# Side-chain substitutions in a minibinder against a BP74 N-terminal domain-containing protein

Target, a BP74 N-terminal domain-containing protein from Saprospirales (possibly one domain of it): MKSFYFFTLIGLLLTAGACKEESNDPNCSLEIPADARFFEFAHQGSDYTFIAWTRDSTVLSHVEAQLALPEAERVQHINGQILEQPEGCDLNTGWSWYFNPEDWDLADLSIELCDGNPQYVEDHLEDYLDIDRYCPWSSYVSREISQPQ

Starting minibinder: GEPDKTIEFRERRKGHDFYVTIEIYADGDATVTIYNEDTGDEYVARARASSPKITRVVVFIPKSLLKDKDD

This is the structural model for those sequences.
Amino acid sequence: MKSFYFFTLIGLLLTAGACKEESNDPNCSLEIPADARFFEFAHQGSDYTFIAWTRDSTVLSHVEAQLALPEAERVQHINGQILEQPEGCDLNTGWSWYFNPEDWDLADLSIELCDGNPQYVEDHLEDYLDIDRYCPWSSYVSREISQPQ
Amino acid sequence: GEPDKTIEFRERRKGHDFYVTIEIYADGDATVTIYNEDTGDEYVARARASSPKITRVVVFIPKSLLKDKDD
Repeated sequence: MKSFYFFTLIGLLLTAGACKEESNDPNCSLEIPADARFFEFAHQGSDYTFIAWTRDSTVLSHVEAQLALPEAERVQHINGQILEQPEGCDLNTGWSWYFNPEDWDLADLSIELCDGNPQYVEDHLEDYLDIDRYCPWSSYVSREISQPQ
Repeated sequence: GEPDKTIEFRERRKGHDFYVTIEIYADGDATVTIYNEDTGDEYVARARASSPKITRVVVFIPKSLLKDKDD
């Protein structure tokens, strides 16, 4: 199956008025759906990790397929739009950026323009926000985690 | 040398038709060519395929190819 993405800016942030907001930090302006699932990504060749979350069932199925493999066989990397974390939010612990939960997926191939290790992105964040895409070739999903807090 | 695999497809974005060619070599290195069929502009980028099984490719269109030219 091939997935090809050409993205337009789409309103996001789903608020399910009936769902209780789980673990929302009163200092964080982002609304996190109760059914959001969080995943840690590792970066081959370094100790860097980072976090992404989603409620998109297609993306979740792709992530679950990778997690079902031995870690050494998880060859798909994350590719998506990144945003600056708002002040007071800690959705991607240790970094000032995070993946848009409505605009990332796993990929077998991405162009080099959006590649980079997490620290390089942190040090050059404006460049990656301008590109509007981050696709760390060496990344892979390591585990499902609870929402950070 | 010659690529081991070539993937070609069209995509439409912001009113432009793009032709994308991905040439993947035996070592996993790849070249992606994104051609704007409306403007004639072309972007060539390096890429890497992490395995011989390619099930999902995500190629975003660089902003330089998305300029809304006055035709």

All structures and binding effects described here were model predictions, and none should be taken as an experimental finding.

1. The predicted affinity conferred by A47F and F60E trailed far behind that of the parent, the starting design, and the variant could not be placed reliably. The binder's strand residue A47 had rested against target L109, and its loop residue F60 against target I111, L113, C114 and R133. Crowding by phenylalanine or a charge in a largely nonpolar patch could each explain the loss.

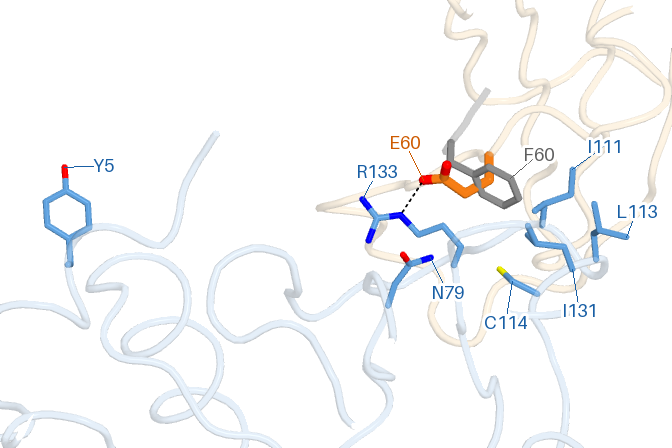
F60E is shown near target I111, L113, C114 and R133, with the old side chain gray, the new one orange and target residues blue. Only one of the repeated predictions is pictured each time, with dashes for its possible hydrogen bonds; only those that persist from model to model count as bonds in the text.

2. With I24P, K53L and K63Y, modelled binding worsened, and no dependable pose emerged. Binder I24 had touched target L109 from the second strand, which proline could disrupt. Binder K53 had only grazed target D108, but K63 had formed a salt bridge and hydrogen bond with target D130, and tyrosine lacks the charge for such a bridge.

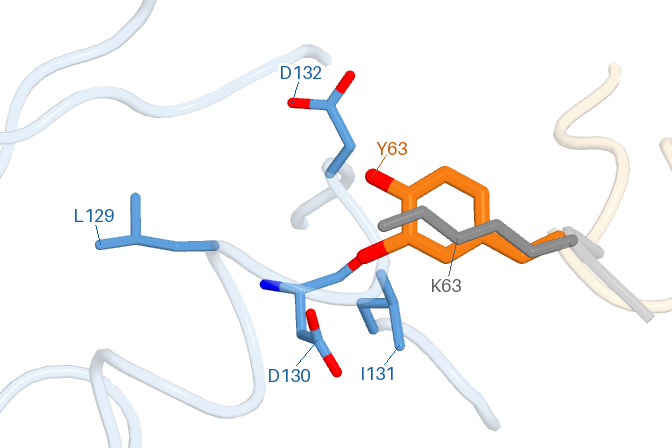
K63Y is shown near target D130, I131 and D132.

3. If tested, the variant carrying D17T and R46P would be expected to come out ahead of the parent, so it became the new parent. Binder position 17 stayed off the interface. In the fourth strand, proline gave up arginine's salt bridge to target E112 but kept the packing and backbone hydrogen bond. Binder R48 gained a backbone bond to target S110, and S50 a hydrogen bond to target H77, while a few other contacts lapsed. A better-seated strand may have outweighed the lost charge pair.

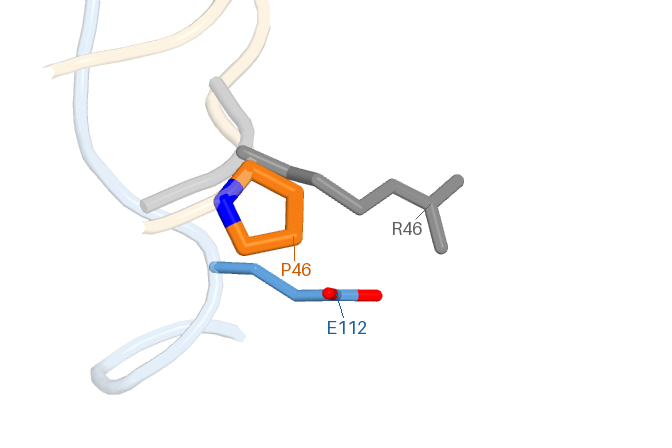
R46P is shown beside target E112.

4. The computed affinity conferred by V57I and K63A fell below the parent's. Both valine and isoleucine at binder loop position 57 lay against target L109, whereas alanine at 63 lost the salt bridge and hydrogen bond to target D130. That made the missing lysine the likelier cause.

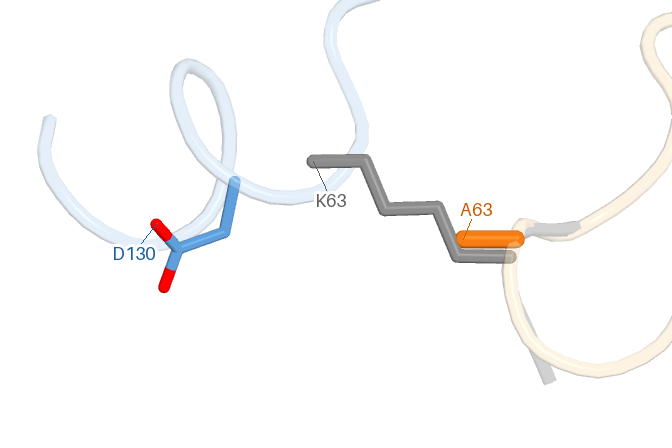
K63A is shown near target D130.

5. For S51Y and F60Y, the prediction was that binding worsened sharply, with no trustworthy placement on the target. In the binder's loop, S51 had fitted against target V75 and hydrogen-bonded to target D108, where a large ring might not fit. Tyrosine at 60 would also have brought a hydroxyl toward the nonpolar patch around target I111.

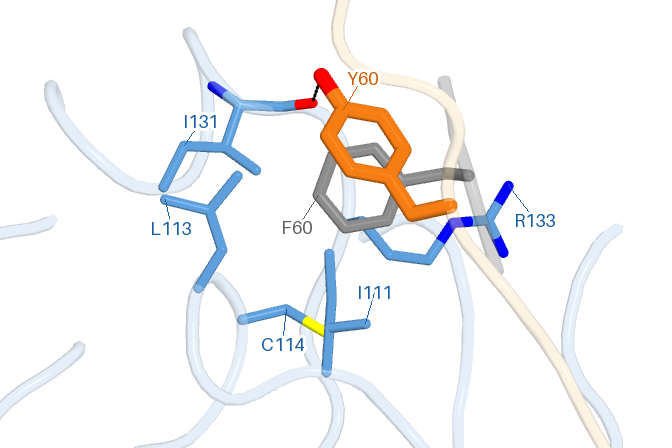
F60Y is shown with target I111, L113, C114, I131 and R133.

6. In a test, P46E with R56V would be expected to finish behind the parent. Glutamate at binder 46 kept the backbone bond to target E112 but put two negative charges close together. Valine at loop position 56 held the backbone along target D108 and touched target A107, yet lost arginine's hydrogen bonds to target H62 and L106. Both repulsion and lost reach were plausible costs.

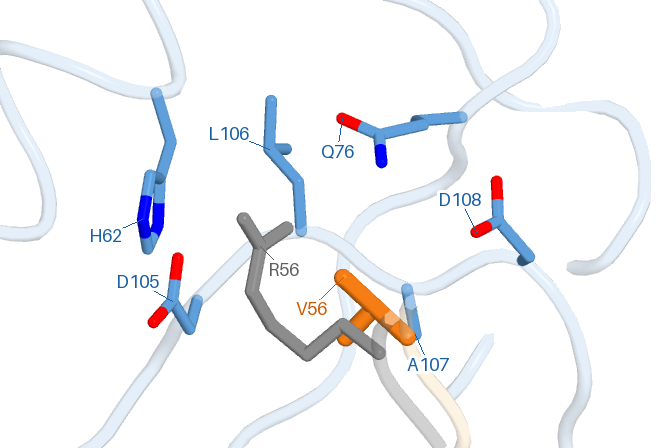
R56V is shown among target H62, L106, A107 and D108.

7. The modelled affinity conferred by I24K, R48T and I54F lay far below the parent's, and the pose was uncertain. Lysine put a charge where binder I24 had met nonpolar target L109. Threonine shortened the side chain that had lain on target W137, and phenylalanine enlarged a loop residue beside target D108. Their effects could not be separated.

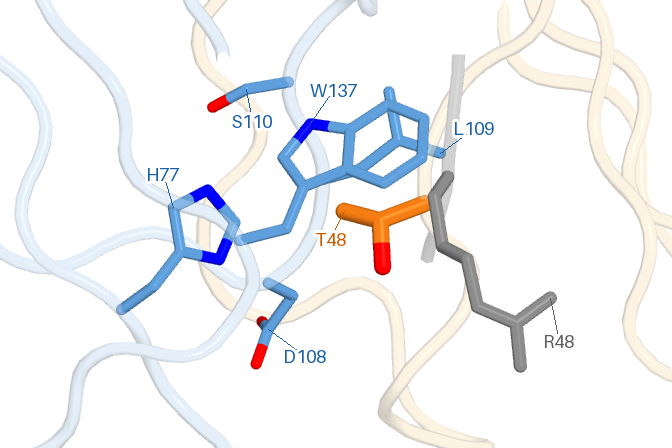
R48T is shown near target S110 and W137.

8. Under V32W and R56A, binding was predicted to weaken. Tryptophan in the binder's third strand extended valine's contact with target I111 to L109 and S110. Alanine at 56 kept the backbone bonds to target D108 but no longer reached target H62, and binder S50 lost its bond to target H77. The added nonpolar contact apparently did not make up for the lost polar ones.

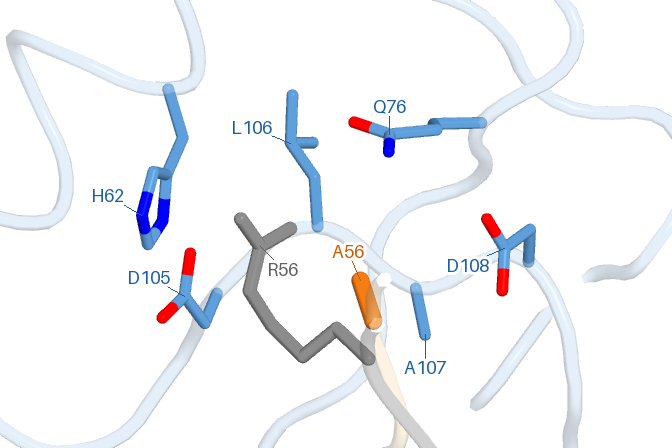
R56A is shown with target H62, L106, A107 and D108.

9. Were Y43F, A49E and I54Y tested together, they would be expected to fall behind the parent. Binder strand positions 43 and 49 remained marginal to the interface, although the glutamate brought a negative charge near target D108. Tyrosine at 54 merely brushed target Q76 and D108, where isoleucine had sat against D108, and binder A45 lost contact with target I111. A looser fit may have been responsible.

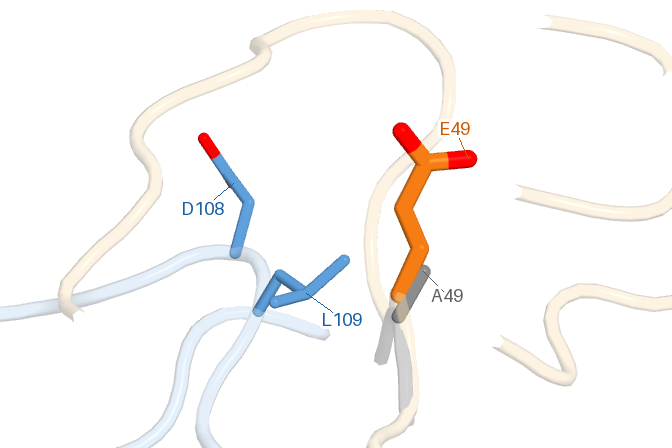
A49E is shown near target D108 and L109.

10. The predicted affinity conferred by I22V and I24W trailed the parent's. Both isoleucines had met target L109 from the binder's second strand. Valine kept that contact, but tryptophan made no lasting one, and binder V58 lost its backbone bond to the same leucine. The bulky ring probably suited this spot less well than a branched aliphatic chain.

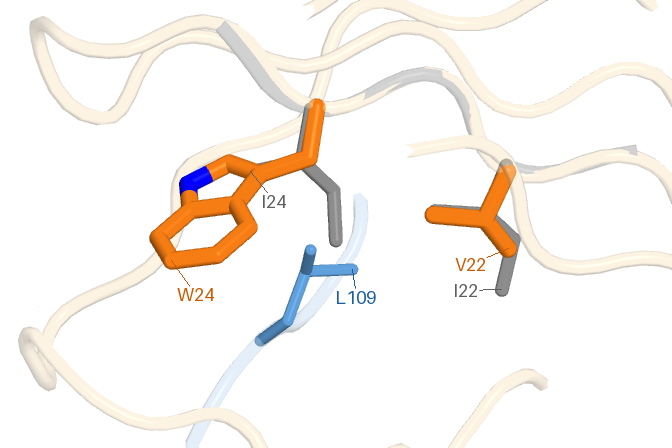
I22V and I24W are shown beside target L109.

11. With S50D, R56H and V58A, computed binding declined. Aspartate at binder loop position 50 lost serine's hydrogen bonds to target V75, H77 and D108, perhaps because it was repelled by D108. Histidine at 56 did not reach target H62. Alanine at 58 stayed on target N79, adding a hydrogen bond there, but left target A107. The backbone bond from binder R48 to target S110 also disappeared.

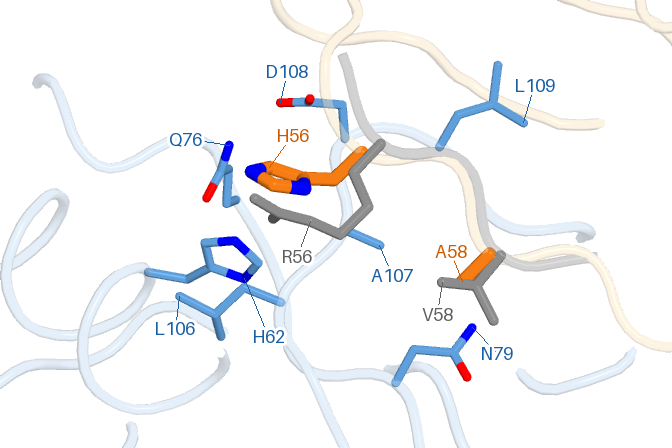
R56H and V58A are shown with target H62, N79, A107, D108 and L109.

12. Put to a test, P52R with I54S would be expected to land behind the parent. Binder P52 had only skimmed target V75, and arginine found no steady partner, while serine at 54 still touched target D108. Binder R48 and S50 lost their bonds to target S110 and H77, respectively. Removing a rigid proline and a nonpolar side chain may have loosened the loop.

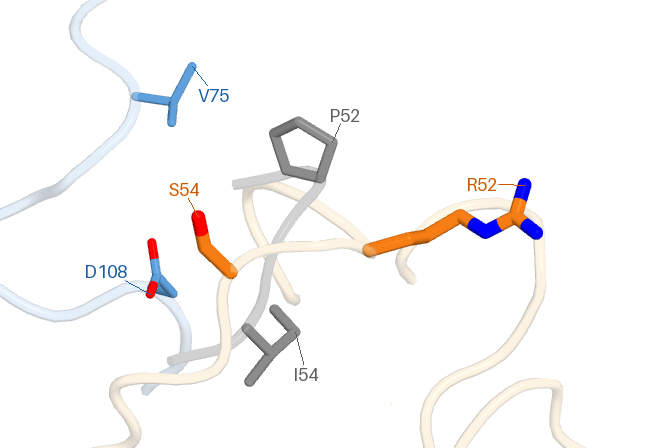
I54S and P52R are shown near target V75 and D108.

13. The affinity modelled for I24W and S50N fell short of the parent's. Tryptophan at binder 24 again failed to engage target L109. Asparagine at 50 lay against target V75 but made none of serine's hydrogen bonds, and the backbone bond from binder R48 to target S110 was lost. Together with the aspartate variant, this suggested that position 50 called for a short hydroxyl side chain.

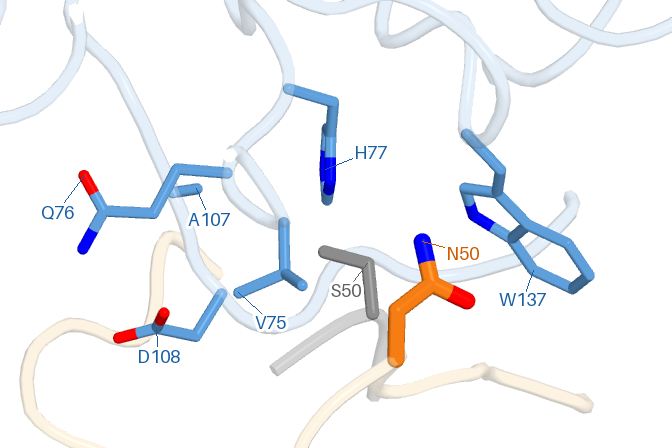
S50N is shown among target V75, H77, D108 and W137.

14. For S50T and S51A, predicted binding improved, and both were carried into the new parent. Threonine at binder 50 preserved the hydrogen bonds to target V75, H77 and D108 and added packing against target H77 and W137, plausibly through its extra methyl group. Alanine at 51 gave up a hydrogen bond to target D108 but still nestled against it and V75. The pair seemed to improve the fit while keeping most of the polar network.

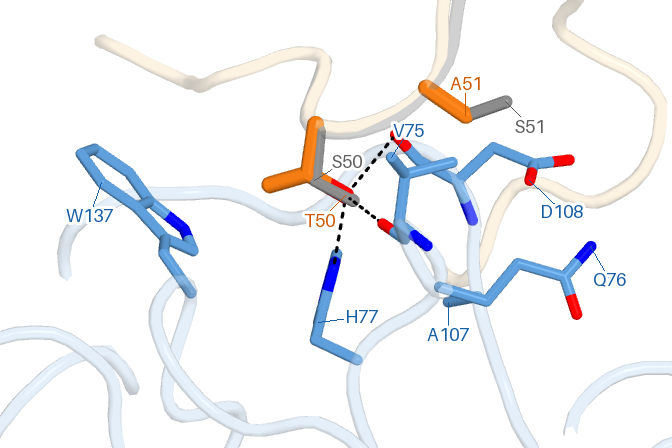
S50T and S51A are shown among target V75, H77, D108 and W137.

15. If tested, R48I with R56K would be expected to come out far behind the parent. Isoleucine at binder 48 kept the contacts with target S110 and W137, although binder T50 lost its own with W137. Lysine at 56 formed a salt bridge with target D105 but dropped the hydrogen bonds to target H62 and L106. Positive charge alone did not appear to replace arginine's broad, hydrogen-bonding guanidinium group.

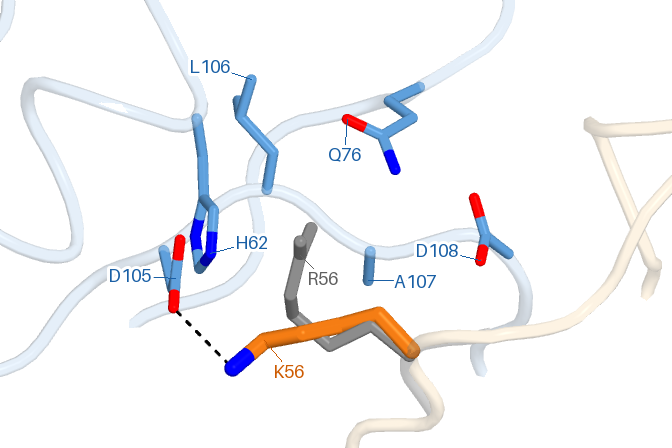
R56K is shown with target H62, D105, L106 and D108.

16. The computed affinity conferred by I34Y and I54V far exceeded the parent's, and this variant took its place. Tyrosine in the binder's third strand just reached target I111, where isoleucine had made no steady contact, and valine at 54 stayed against target D108. Binder A51 gained a backbone bond to target D108, R56 gained a hydrogen bond to target Q76, and F60 shifted from target L113 and C114 toward I131. The loop may have settled better, but the direct contacts did not explain so large a gain.

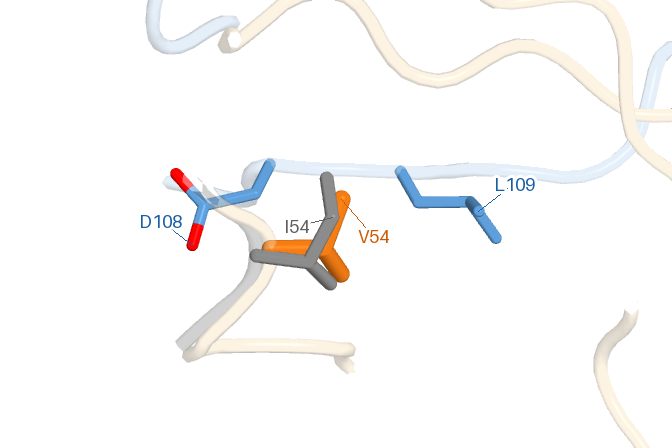
I54V is shown beside target D108 and L109.

17. With A49Q and R56F, binding was modelled as much weaker. Binder position 49 still made only glancing contact. Phenylalanine at 56 lay against target H62, D105 and L106 but could not reproduce arginine's hydrogen bonds to target H62 and Q76. Binder V57 also left target L109, and K63 lost the salt bridge it had by then formed with target D132. Filling the space at 56 was apparently not enough.

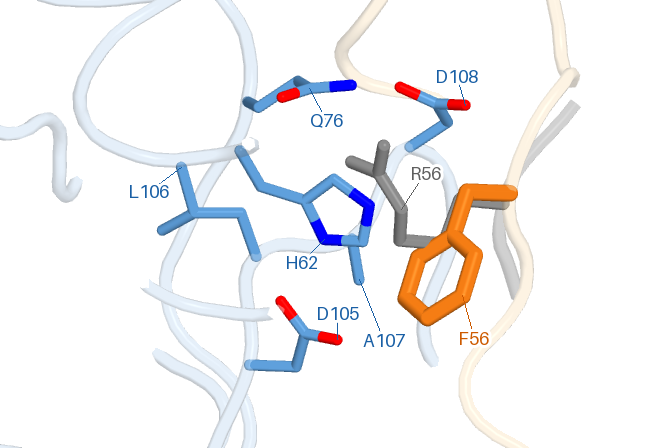
R56F is shown among target H62, Q76, D105 and L106.

18. A test of V54N with R56W would be expected to leave the variant far behind the parent, and its position on the target was unresolved. Asparagine replaced a compact nonpolar binder residue beside target D108, while tryptophan replaced the arginine that had bonded to target H62 and Q76. Either could have unsettled the loop.

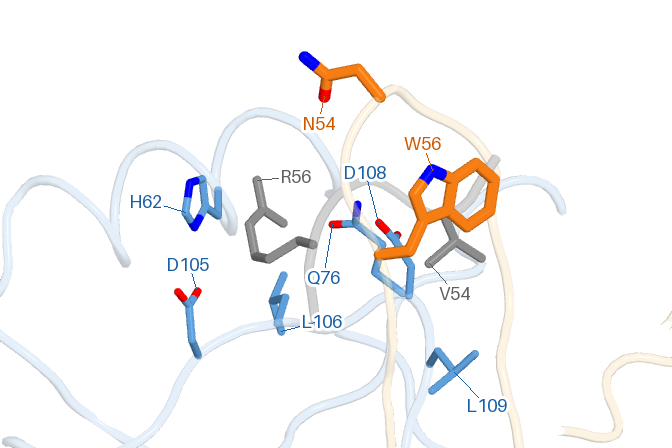
R56W and V54N are shown near target H62, Q76 and D108, with the variant laid onto the earlier design's pose.

19. The predicted affinity conferred by K5Q, D38T and L65A surpassed the parent's, and all were kept. None of these binder positions, in the first strand and in loops, touched the target steadily before or after. Binder A47 gained contact with target L109, P62 moved from target L113 to I111, and K63 switched its salt bridge from target D132 to D130. Any benefit was presumably indirect, and the contacts did not reveal its source.

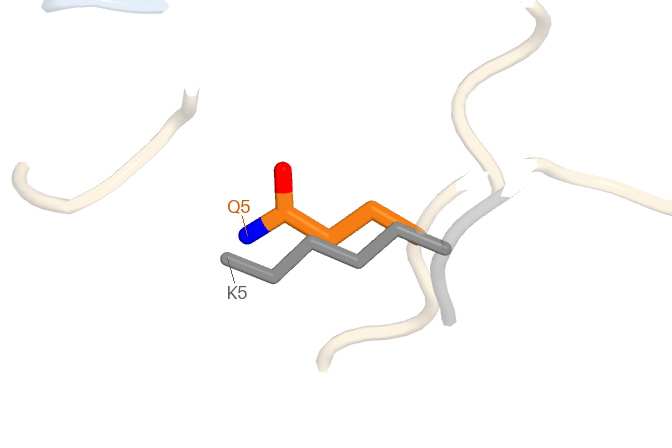
K5Q is shown, with no target residue close enough to be drawn.

Variant 19 was the best design overall, carrying K5Q, D17T, I34Y, D38T, R46P, S50T, S51A, I54V and L65A. It was predicted to bind far better than the starting design, and its interface was modelled with confidence.

Final minibinder: GEPDQTIEFRERRKGHTFYVTIEIYADGDATVTYYNETTGDEYVAPARATAPKVTRVVVFIPKSALKDKDD

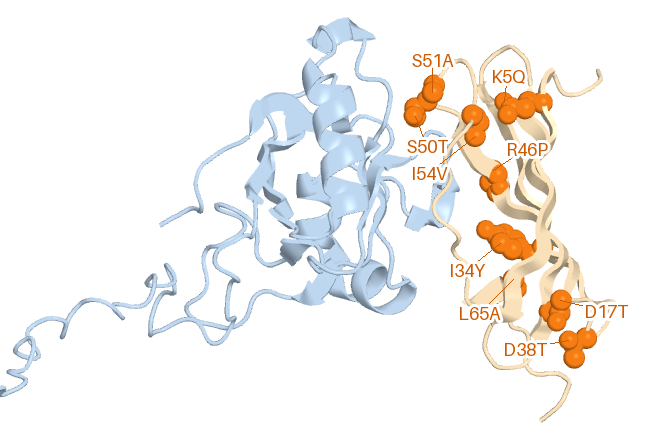
The whole final complex is shown with the target pale blue, the binder pale orange and the side chains that differ from the start as orange spheres.

Because substitutions always came in groups, the preferences at individual positions were inferences. The predictions favored a binder that hydrogen-bonded to the target's backbone at D108, S110 and E112 and covered target L109 and I111 with nonpolar side chains. Binder I22, I24, A47, V54 and V57 met the leucine, while V32, A45, A47, F60 and P62 met the isoleucine. Around this core, they favored proline at binder 46 against target E112, arginine at 48 on target W137, a small hydroxyl residue at 50 reaching target V75, H77 and D108, and compact residues at 51 and 54. They also favored arginine at 56 for target H62 and Q76, and lysine at 63 for target D130 or D132.

The predictions disfavored every variant that replaced binder I24, R56, F60 or K63. They also weighed against acidic side chains next to target D108 or E112, and against aromatic rings at binder positions 47, 51 and 54.